Shaping an antibody against a ribbon-helix-helix protein

The surface this antibody covers is mostly helical, with a short stretch of strand and some loop at its edge, and it mixes hydrophobic side chains with polar and charged ones, many of them acidic. It belongs to a ribbon-helix-helix domain-containing protein from Alphaproteobacteria. The binder is an Fv, made of a heavy and a light variable domain.

The target sequence: MPGPVKRSVMIAGHSTSISLEPPFWDALVAAARAEDIPLNALVAQIDADRVLDPDPPNLASAIRVWLFERACRSQ

The starting design: VH: QVQLVQSGAEVKKPGASVKVSCKAFGYTFTDSSIHWVRQAPGQGLEWVGWIYIEEGHTNYAQKFQGRVTMTRDTSISTAYMELSRLRSDDTAVYYCARAEFGGRYFDIWGQGTMVTVSS VL: DIQMTQSPSSVSASVGDRVTIACRASESIIFGVNWYQQRPGKAPQLLIRAASHLQSGVPSRFSGSGSGTDFTLTINSLQPEDFATYYCQQYDRSPLTFGGGTKLEIK

Here is the predicted structure of the unmutated complex.
């Protein structure tokens, strides 16, 4: 499996760098399409909930966990 | 002061259209989304849809699909909701509400616009 | 669509009482629920984000908890200004849906 690939997403008016392995990127894009929302809006929603934790995980980790939980629920 | 100011009350006949405006003050309008929520007299809250301001992307509740259009004009920091083919059961207070960026929590609400549909 | 069932639909309580309002989702929720307070004739106001996080300026007598399908809002030591209708809201999936509301009346 290829390693993380760095890509930029606009959040709160600023470009934010996210490093995810290609399968996680593909899953994130598919989730945004399924919800009929822009990819950066989905990422912003995950980030907004992430920062509510006093010791938040980094954004890439929060995205991976969110995708995992979503996949488990769909089963 | 952060606030949303909506256009005034409207009285319409069945079959007409209404366009409600929502002007934002005190924050960067393009860093937000605007959701529209209605409340029929004596009833609860019902989500109508939203617009992601930066890109203009919209998503509507299925029951309004084909009758509602949400737009914005970033030059005057204003969002709009237009509802067509009005029926008496569209009588409600229509609120605009801000969510930060792509969020789905409504931290600032407009004062509401009463739309009355009567024959 | 995710249905949000709120109970009780109304409650009458005295100043100083502890009141608990329940909200149940028809499907398991990942993101959580938000809670709003609406005073008569006013727009709703956000109280709690993501099940348990109080908005800035909300008194500490308000608290929220829950996960999955079952969520609660608790008001410890009820005050006269807490007379309002309370709504839960899921934000896991479009369409966003609200509970039917709980009207809190102060004796």
């Amino acid at each position: 499996m290829p390693g993380p690939v760095k890509r930029s997403v606009m959040i709160a008016g600023h470009s934010t760098s996210i490093s995810l392995e290609p399968p996680f990127w593909d899953a994130l894009v598919a989730a945004a399409r399924a919800e009929d929302i822009p990819l950066n809006a989905l990422v912003a929603q995950i980030d907004a909930d992430r920062v509510l934790d006093p010791d938040p995980p980094n954004l890439a980790s929060a995205i991976r966990v969110w995708l995992f939980e979503r996949a488990c629920r769909s089963q | 002061q952060v606030q949303l100011v909506q256009s005034g009350a409207e009285v319409k006949k069945p079959g007409a259209s209404v366009k409600v405006s929502c002007k934002a003050f005190g924050y960067t309008f393009t860093d937000s989304s605007i959701h529209w929520v209605r409340q029929a007299p004596g009833q609860g809250l019902e989500w109508v849809g939203w617009i992601y301001i930066e890109e203009g992307h919209t998503n509507y509740a299925q029951k309004f699909q084909g009758r509602v259009t949400m737009t914005r004009d970033t030059s005057i920091s204003t969002a709009y909701m237009e509802l067509s083919r009005l029926r008496s059961d569209d009588t409600a207070v229509y609120y605009c509400a801000r969510a930060e960026f792509g969020g789905r929590y409504f931290d600032i609400w407009g004062q509401g616009t009463m739309v009355t549909v009567s024959s | 669509d995710i249905q949000m069932t709120q109970s009780p639909s109304s409650v009458s309580a005295s100043v100083g009482d502890r009141v608990t309002i329940a909200c149940r989702a028809s499907e398991s929720i990942i993101f959580g629920v938000n809670w709003y307070q609406q005073r008569p004739g006013k727009a709703p106001q956000l109280l709690i984000r993501a099940a348990s996080h109080l908005q800035s300026g909300v008194p500490s007598r308000f608290s929220g908890s829950g996960s999955g399908t079952d969520f609660t809002l608790t008001i410890n030591s009820l005050q006269p200004e807490d007379f309002a209708t309370y709504y839960c809201q899921q934000y896991d999936r479009s369409p966003l849906t609200f509970g039917g509301g709980t009207k809190l009346e102060i004796k």

All structures and outcomes here are predictions, with no measured affinities behind them. Binder residues are marked heavy or light, and numbering runs sequentially along each chain, following no antibody convention. Each variant is made from the best design so far, the incumbent, and its mutations are carried forward only if it ranks better.

What does light Tyr91Leu do, given that this CDR-L3 tyrosine lies against target Asp49 and hydrogen-bonds to it? The variant ranks about the same. Leucine finds no steady partner and light Arg49 loses touch with target Leu52, while light Phe31 picks up contact with target Asp49. That neighboring ring may partly cover for the tyrosine.

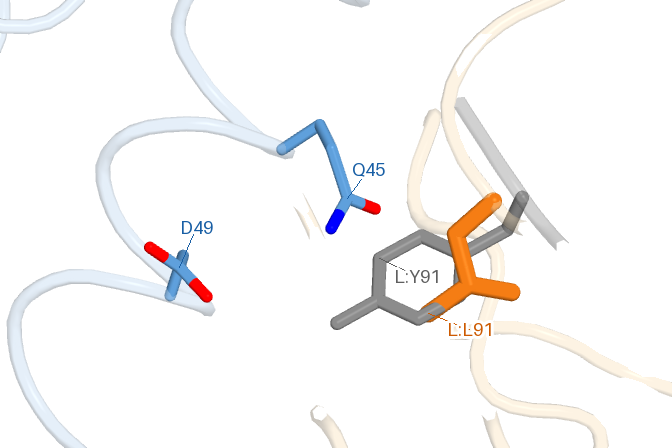
Light Tyr91Leu beside target Gln45 and Asp49, with the old side chain in gray, the new one in orange and target residues in blue. Here and below, any dashes link polar atoms that lie close in one sampled model; the text follows the consensus of the predictions, so the two can differ.

How do heavy Glu100Tyr and light Arg49Tyr fare together? The glutamate has no steady target contact, whereas the arginine, a framework residue, hydrogen-bonds to the backbone of target Ala48 and rests on Leu52. The calculation strongly disfavors the pair. No reliable model of the complex emerges, and this variant alone cannot separate the two mutations.

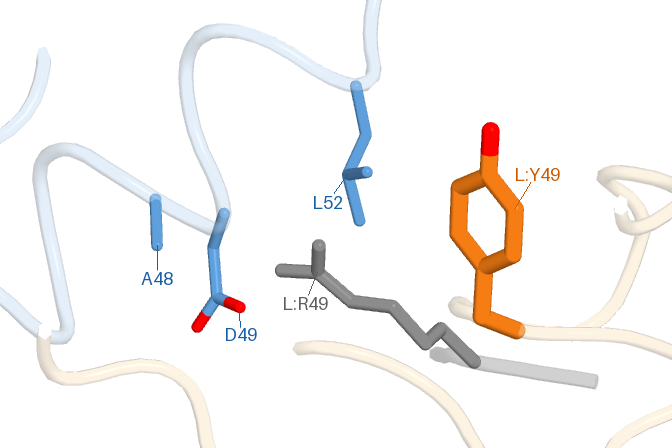
Light Arg49Tyr with target Ala48, Asp49 and Leu52.

What follows from heavy Asp31Phe, at a CDR-H1 position that only grazes target Ala12 and Gly13? The ranking is essentially unchanged. Phenylalanine does settle against both residues, so added contact at this spot does not by itself improve predicted binding.

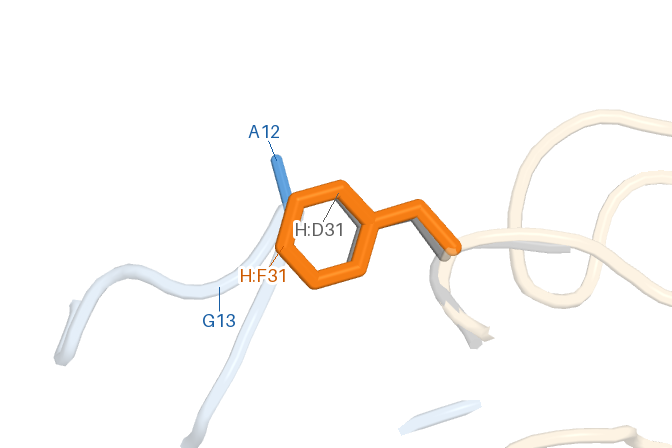
Heavy Asp31Phe next to target Ala12 and Gly13.

What happens with heavy Phe101Leu plus light Phe31Trp? The heavy-chain ring covers target Ile11 and Ala12, and the light-chain ring meets target Gln45, Ile46 and Trp66. This variant ranks worse. Its placement on the target is uncertain, so either the smaller heavy side chain or the larger light one could be responsible.

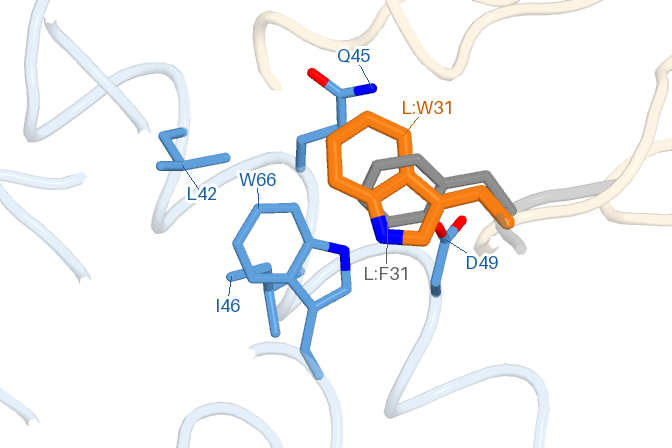
Light Phe31Trp among target Leu42, Gln45, Ile46, Asp49 and Trp66.

How does light Arg49Tyr do alone, replacing the arginine that touches target Ala48 and Leu52? It ranks far worse, with no dependable bound arrangement. This mutation is therefore enough for a large loss without heavy Glu100Tyr. A rigid, neutral ring may be a poor substitute for a flexible, positive side chain near target Asp49.

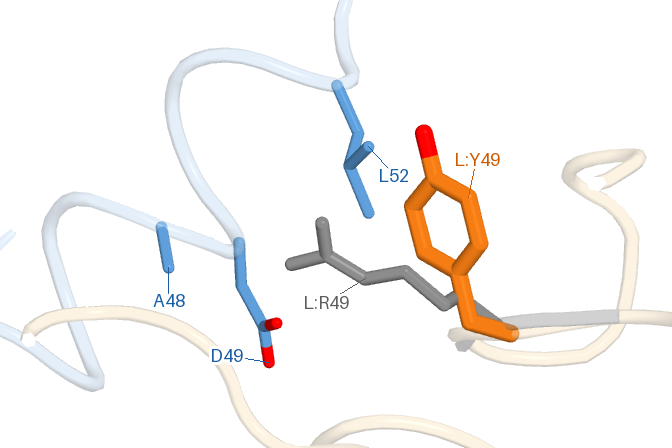
Light Arg49Tyr laid onto the incumbent's pose, with target Ala48, Asp49 and Leu52.

What is the effect of heavy His57Asp in CDR-H2? The histidine hydrogen-bonds to the backbone of target Asp36 and sits against that residue and Pro38. The mutation is heavily disfavored by the calculation. There is no trustworthy structure to inspect, but putting a carboxylate beside target Asp36 plausibly adds repulsion while giving up the ring's packing.

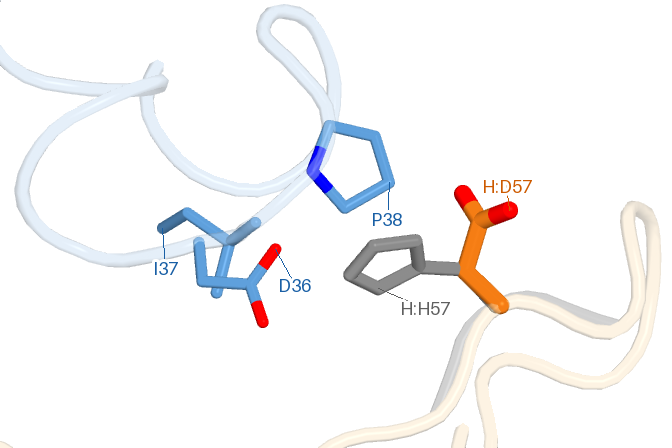
Heavy His57Asp superimposed on the incumbent's pose, with target Asp36, Ile37 and Pro38.

Where does heavy Arg104Tyr combined with light His53Leu rank? The arginine contacts and hydrogen-bonds to target Gln45, and the histidine leans on target Leu52. The combination ranks far worse and cannot be placed with confidence. Losing a positive charge against an acidic surface may contribute, though the effect of the histidine mutation cannot be separated out.

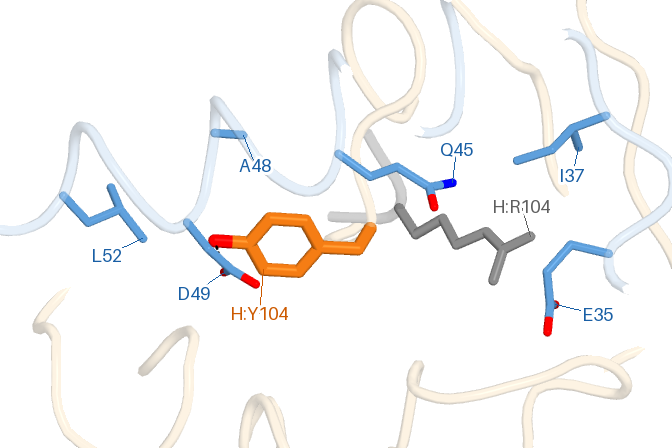
Heavy Arg104Tyr with target residues including Glu35, Ile37 and Gln45.

Does heavy Glu55Asp matter, shortening a side chain that brushes target Pro38 and Asn40? The calculation has no real preference. Aspartate keeps only a faint touch on target Pro38. With the charge preserved and little contact to begin with, there is probably little to lose.

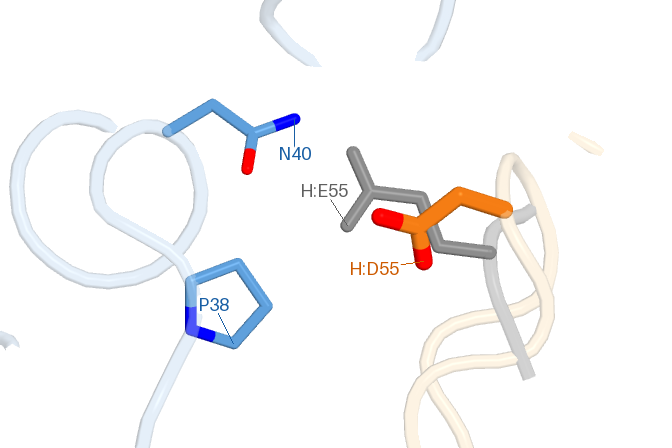
Heavy Glu55Asp near target Pro38 and Asn40.

What comes of light Ala50Phe, where the small CDR-L2 side chain only just reaches target Leu52? The variant ranks far worse. Its binding geometry is unresolved, and one reasonable inference is that the ring has no room. A sparse contact need not mean an empty pocket.

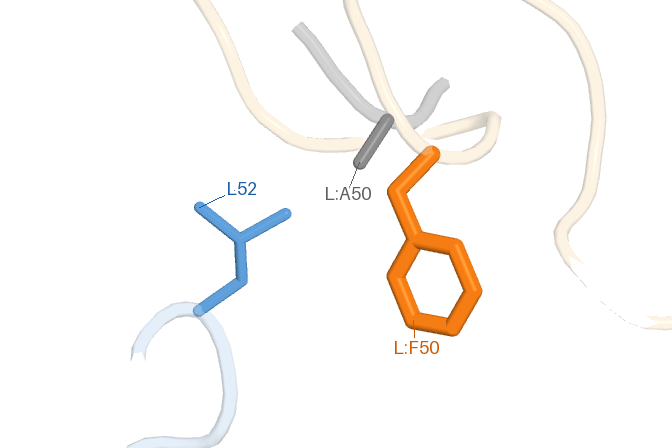
Light Ala50Phe beside target Leu52.

How does the design respond to heavy Asn59His with heavy Phe101Ile? The asparagine hydrogen-bonds to target Asp36, and the phenylalanine lies over target Ile11 and Ala12. Together the mutations are strongly disfavored, and they yield no convincing complex. A disturbed hydrogen bond, an awkward fit for the branched isoleucine, or both could be the cause.

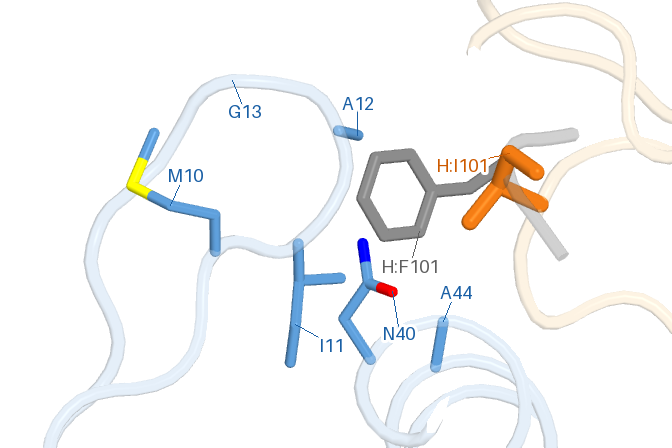
Heavy Phe101Ile with target Met10 through Gly13, Asn40 and Ala44.

What if two phenylalanines become more polar, through heavy Phe101Asn and light Phe31Tyr? The first touches target Ile11 and Ala12, and the second target Gln45, Ile46 and Trp66. The result is about level with the incumbent. The asparagine only skims target Ala12, Ala44 and Gln45, but the tyrosine hydrogen-bonds to target Gln45 and Trp66 while lying against both and Asp49. Heavy Asp31 also gains contact with target Ala12. These gains may offset the lost heavy-chain ring, although neither mutation is isolated.

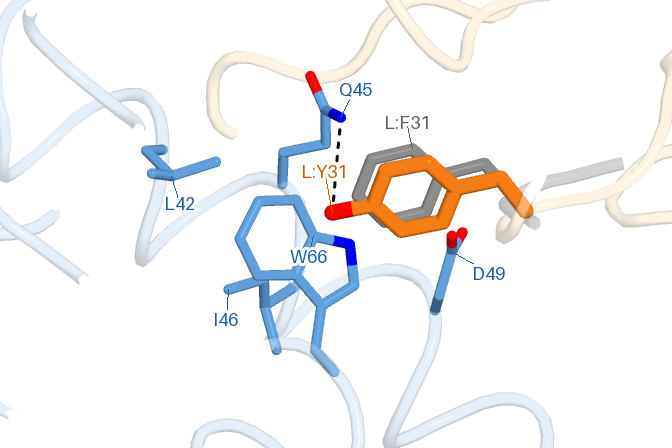
Light Phe31Tyr among target Leu42, Gln45, Ile46, Asp49 and Trp66.

What do heavy Tyr105Ile and light Arg49Asp do as a pair? The tyrosine makes marginal contact with target Ala48, while the arginine bonds to that residue's backbone and meets target Leu52. The pair ranks far worse, leaving no reliable pose. Reversing the charge near target Asp49 is a likely contributor, but the loss of the tyrosine may matter too.

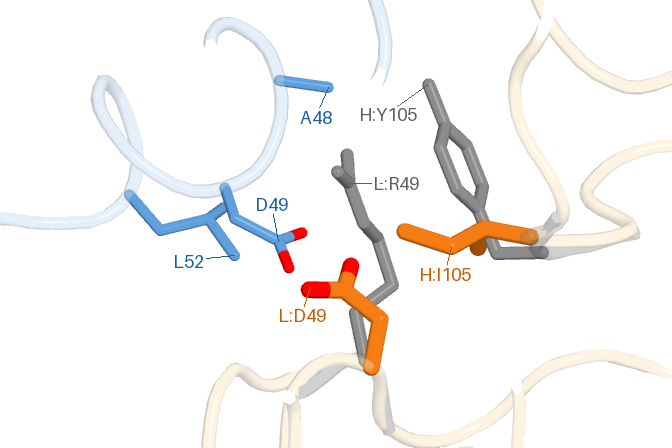
Light Arg49Asp and heavy Tyr105Ile laid onto the incumbent's pose, with target Ala48, Asp49 and Leu52.

How does heavy Phe101Leu fare by itself, replacing the ring over target Ile11 and Ala12? It is disfavored by the calculation, and its contacts cannot be assigned with confidence. Hydrophobicity alone seems insufficient here, and the ring's reach or flat shape may count when nothing else compensates. The earlier loss with light Phe31Trp thus cannot be pinned on the tryptophan.

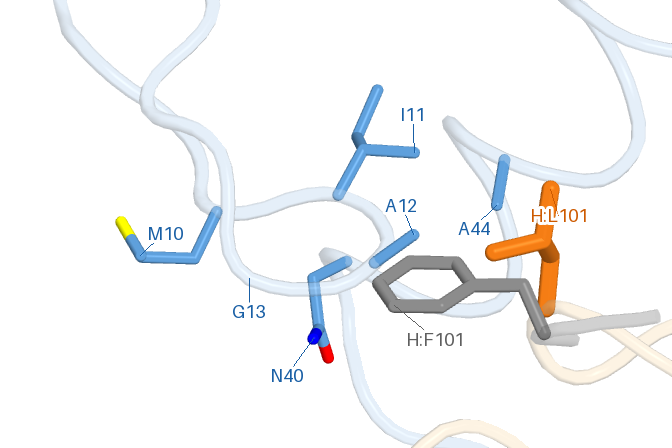
Heavy Phe101Leu with target Met10 through Gly13, Asn40 and Ala44.

What about light Arg49Lys, exchanging the arginine at target Ala48 and Leu52 for another basic residue? It ranks far better and becomes the incumbent. Lysine stays against target Leu52 but gives up the backbone hydrogen bond to Ala48. Elsewhere, heavy Tyr105 gains a hydrogen bond to target Asp49, light Arg93 reaches target Arg73, and heavy Asn59 loses its bond to target Asp36. Taken with the tyrosine and aspartate variants, this suggests that the position needs a slim, positive side chain more than the backbone bond. Lysine's smaller tip may let its neighbors settle more closely.

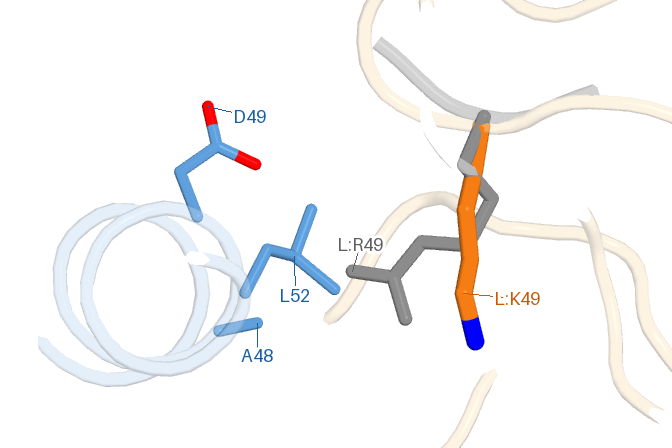
Light Arg49Lys with target Ala48, Asp49 and Leu52.

What does heavy Gly103Leu bring to CDR-H3, where the glycine scarcely meets target Gln45? The calculation favors it, and it joins light Lys49 in the incumbent. Leucine lies across target Ala44, Gln45 and Ala48. Heavy Asn59 regains its bond to target Asp36 and heavy Tyr105 adds one to target Gln45, while packing is lost between heavy Phe101 and target Ile11 and between heavy Arg104 and target Gln45. The two alanines, a helical turn apart, probably offer a shallow nonpolar patch that glycine leaves uncovered.

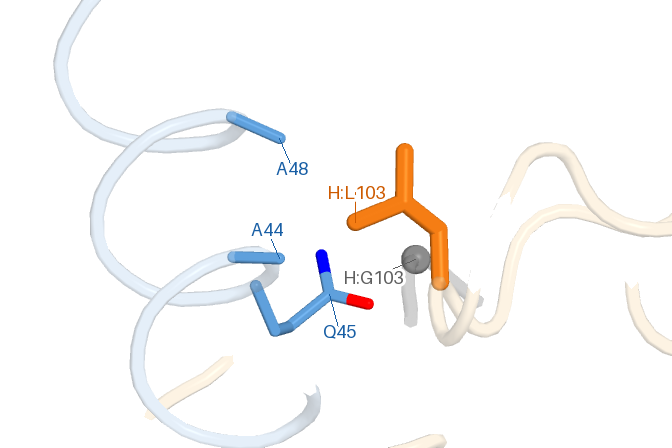
Heavy Gly103Leu with target Ala44, Gln45 and Ala48.

How do heavy Tyr52Met and heavy Tyr105Trp rank together? In the incumbent, the first tyrosine touches target Pro38 and hydrogen-bonds to Asn40, and the second rests on target Ala48 and bonds to Gln45 and Asp49. The variant ranks better, so both mutations are kept. Methionine contacts target Pro38 and Ala41, tryptophan covers target Ala48 and Leu52, and heavy Phe101 gains contact with target Ile11, Asn40 and Ala44. Improved nonpolar fit appears to outweigh the lost hydrogen bonds, though neither mutation can be credited alone.

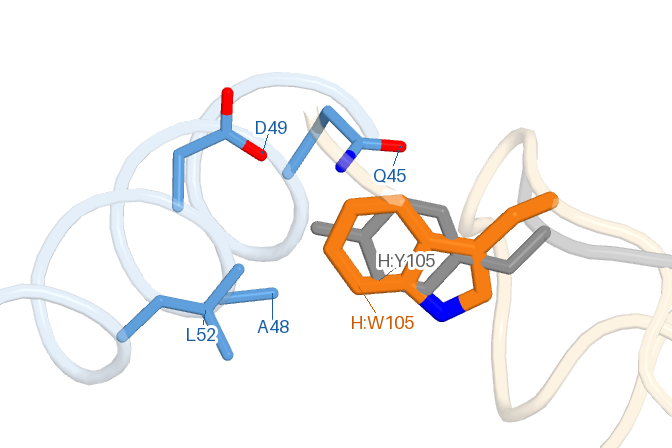
Heavy Tyr105Trp with target Gln45, Ala48, Asp49 and Leu52.

What happens with heavy Arg104Gln, now that the arginine forms a salt bridge with target Glu35 and uses its own backbone to hydrogen-bond to target Gln45? The variant ranks worse. Glutamine retains the backbone bond but cannot make the salt bridge. Heavy Glu55 also loses its packing against target Pro38, while the backbone of light Ser28 gains a bond to target Arg73. The missing charge pair is the likeliest explanation, consistent with the earlier variant carrying tyrosine here.

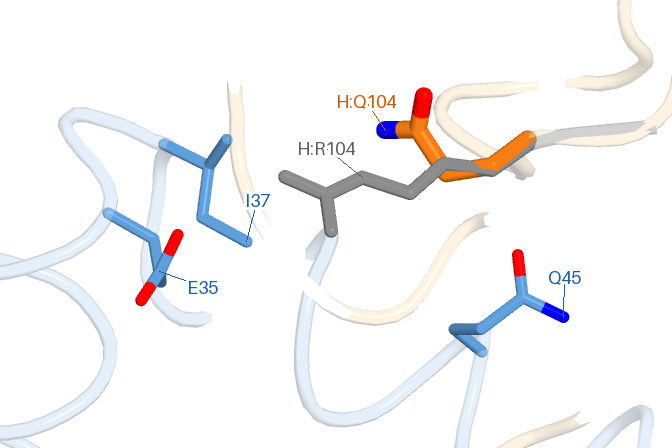
Heavy Arg104Gln with target Glu35, Ile37 and Gln45.

Does heavy Asp31Ile change the ranking, at a position where aspartate makes only glancing contact with target Ala12? The two designs come out about even, and the incumbent stays. Isoleucine sits more fully against target Ala12, but as with phenylalanine, the extra contact brings no clear predicted benefit.

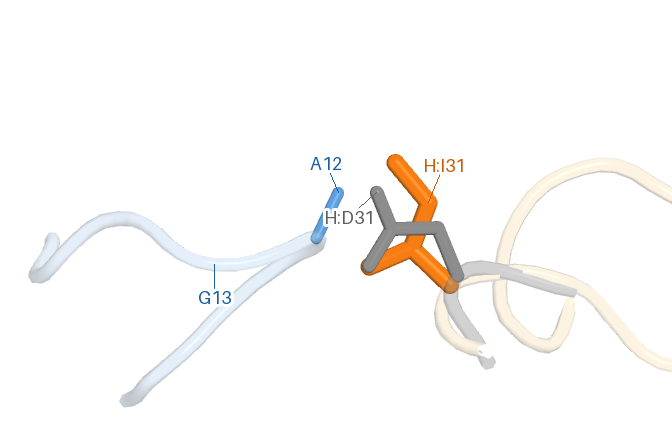
Heavy Asp31Ile next to target Ala12 and Gly13.

The best design overall carries light Arg49Lys with heavy Tyr52Met, Gly103Leu and Tyr105Trp. It ranks far better than the start, and its interface is predicted with confidence.

Its sequence: VH: QVQLVQSGAEVKKPGASVKVSCKAFGYTFTDSSIHWVRQAPGQGLEWVGWIMIEEGHTNYAQKFQGRVTMTRDTSISTAYMELSRLRSDDTAVYYCARAEFGLRWFDIWGQGTMVTVSS VL: DIQMTQSPSSVSASVGDRVTIACRASESIIFGVNWYQQRPGKAPQLLIKAASHLQSGVPSRFSGSGSGTDFTLTINSLQPEDFATYYCQQYDRSPLTFGGGTKLEIK

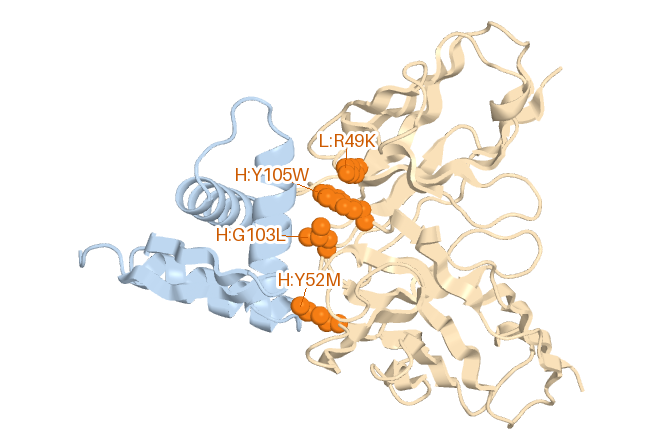
The whole final complex, with the target in pale blue, the binder in pale orange and the side chains that differ from the start as orange spheres.

Against this target, the predictions favor a CDR-H3 that spreads nonpolar side chains over target Ala44, Ala48 and Leu52, with leucine at heavy 103 and tryptophan at heavy 105. The tryptophan is supported only in company with heavy Met52, which sits by target Pro38 and Ala41. Aromatic rings extend the modelled interface, heavy Phe101 toward target Ile11 and Ala12, heavy Trp50 onto target Ile37 and Pro38, and light Phe31 among target Leu42, Ile46 and Trp66.

Around that packing, the predictions favor partners suited to the target's acids: lysine at light 49 near target Asp49, arginine at heavy 104 for target Glu35, and the hydrogen-bonding heavy His57 and Asn59 at target Asp36. They argue against a bulky ring at light 49 or 50, leucine at heavy 101, a neutral residue at heavy 104, and an acid at heavy 57 or, less certainly, light 49. Extra hydrophobic contact at heavy 31 earns little, and a hydrogen bond can be worth trading for closer packing as long as the complementary charges stay in place.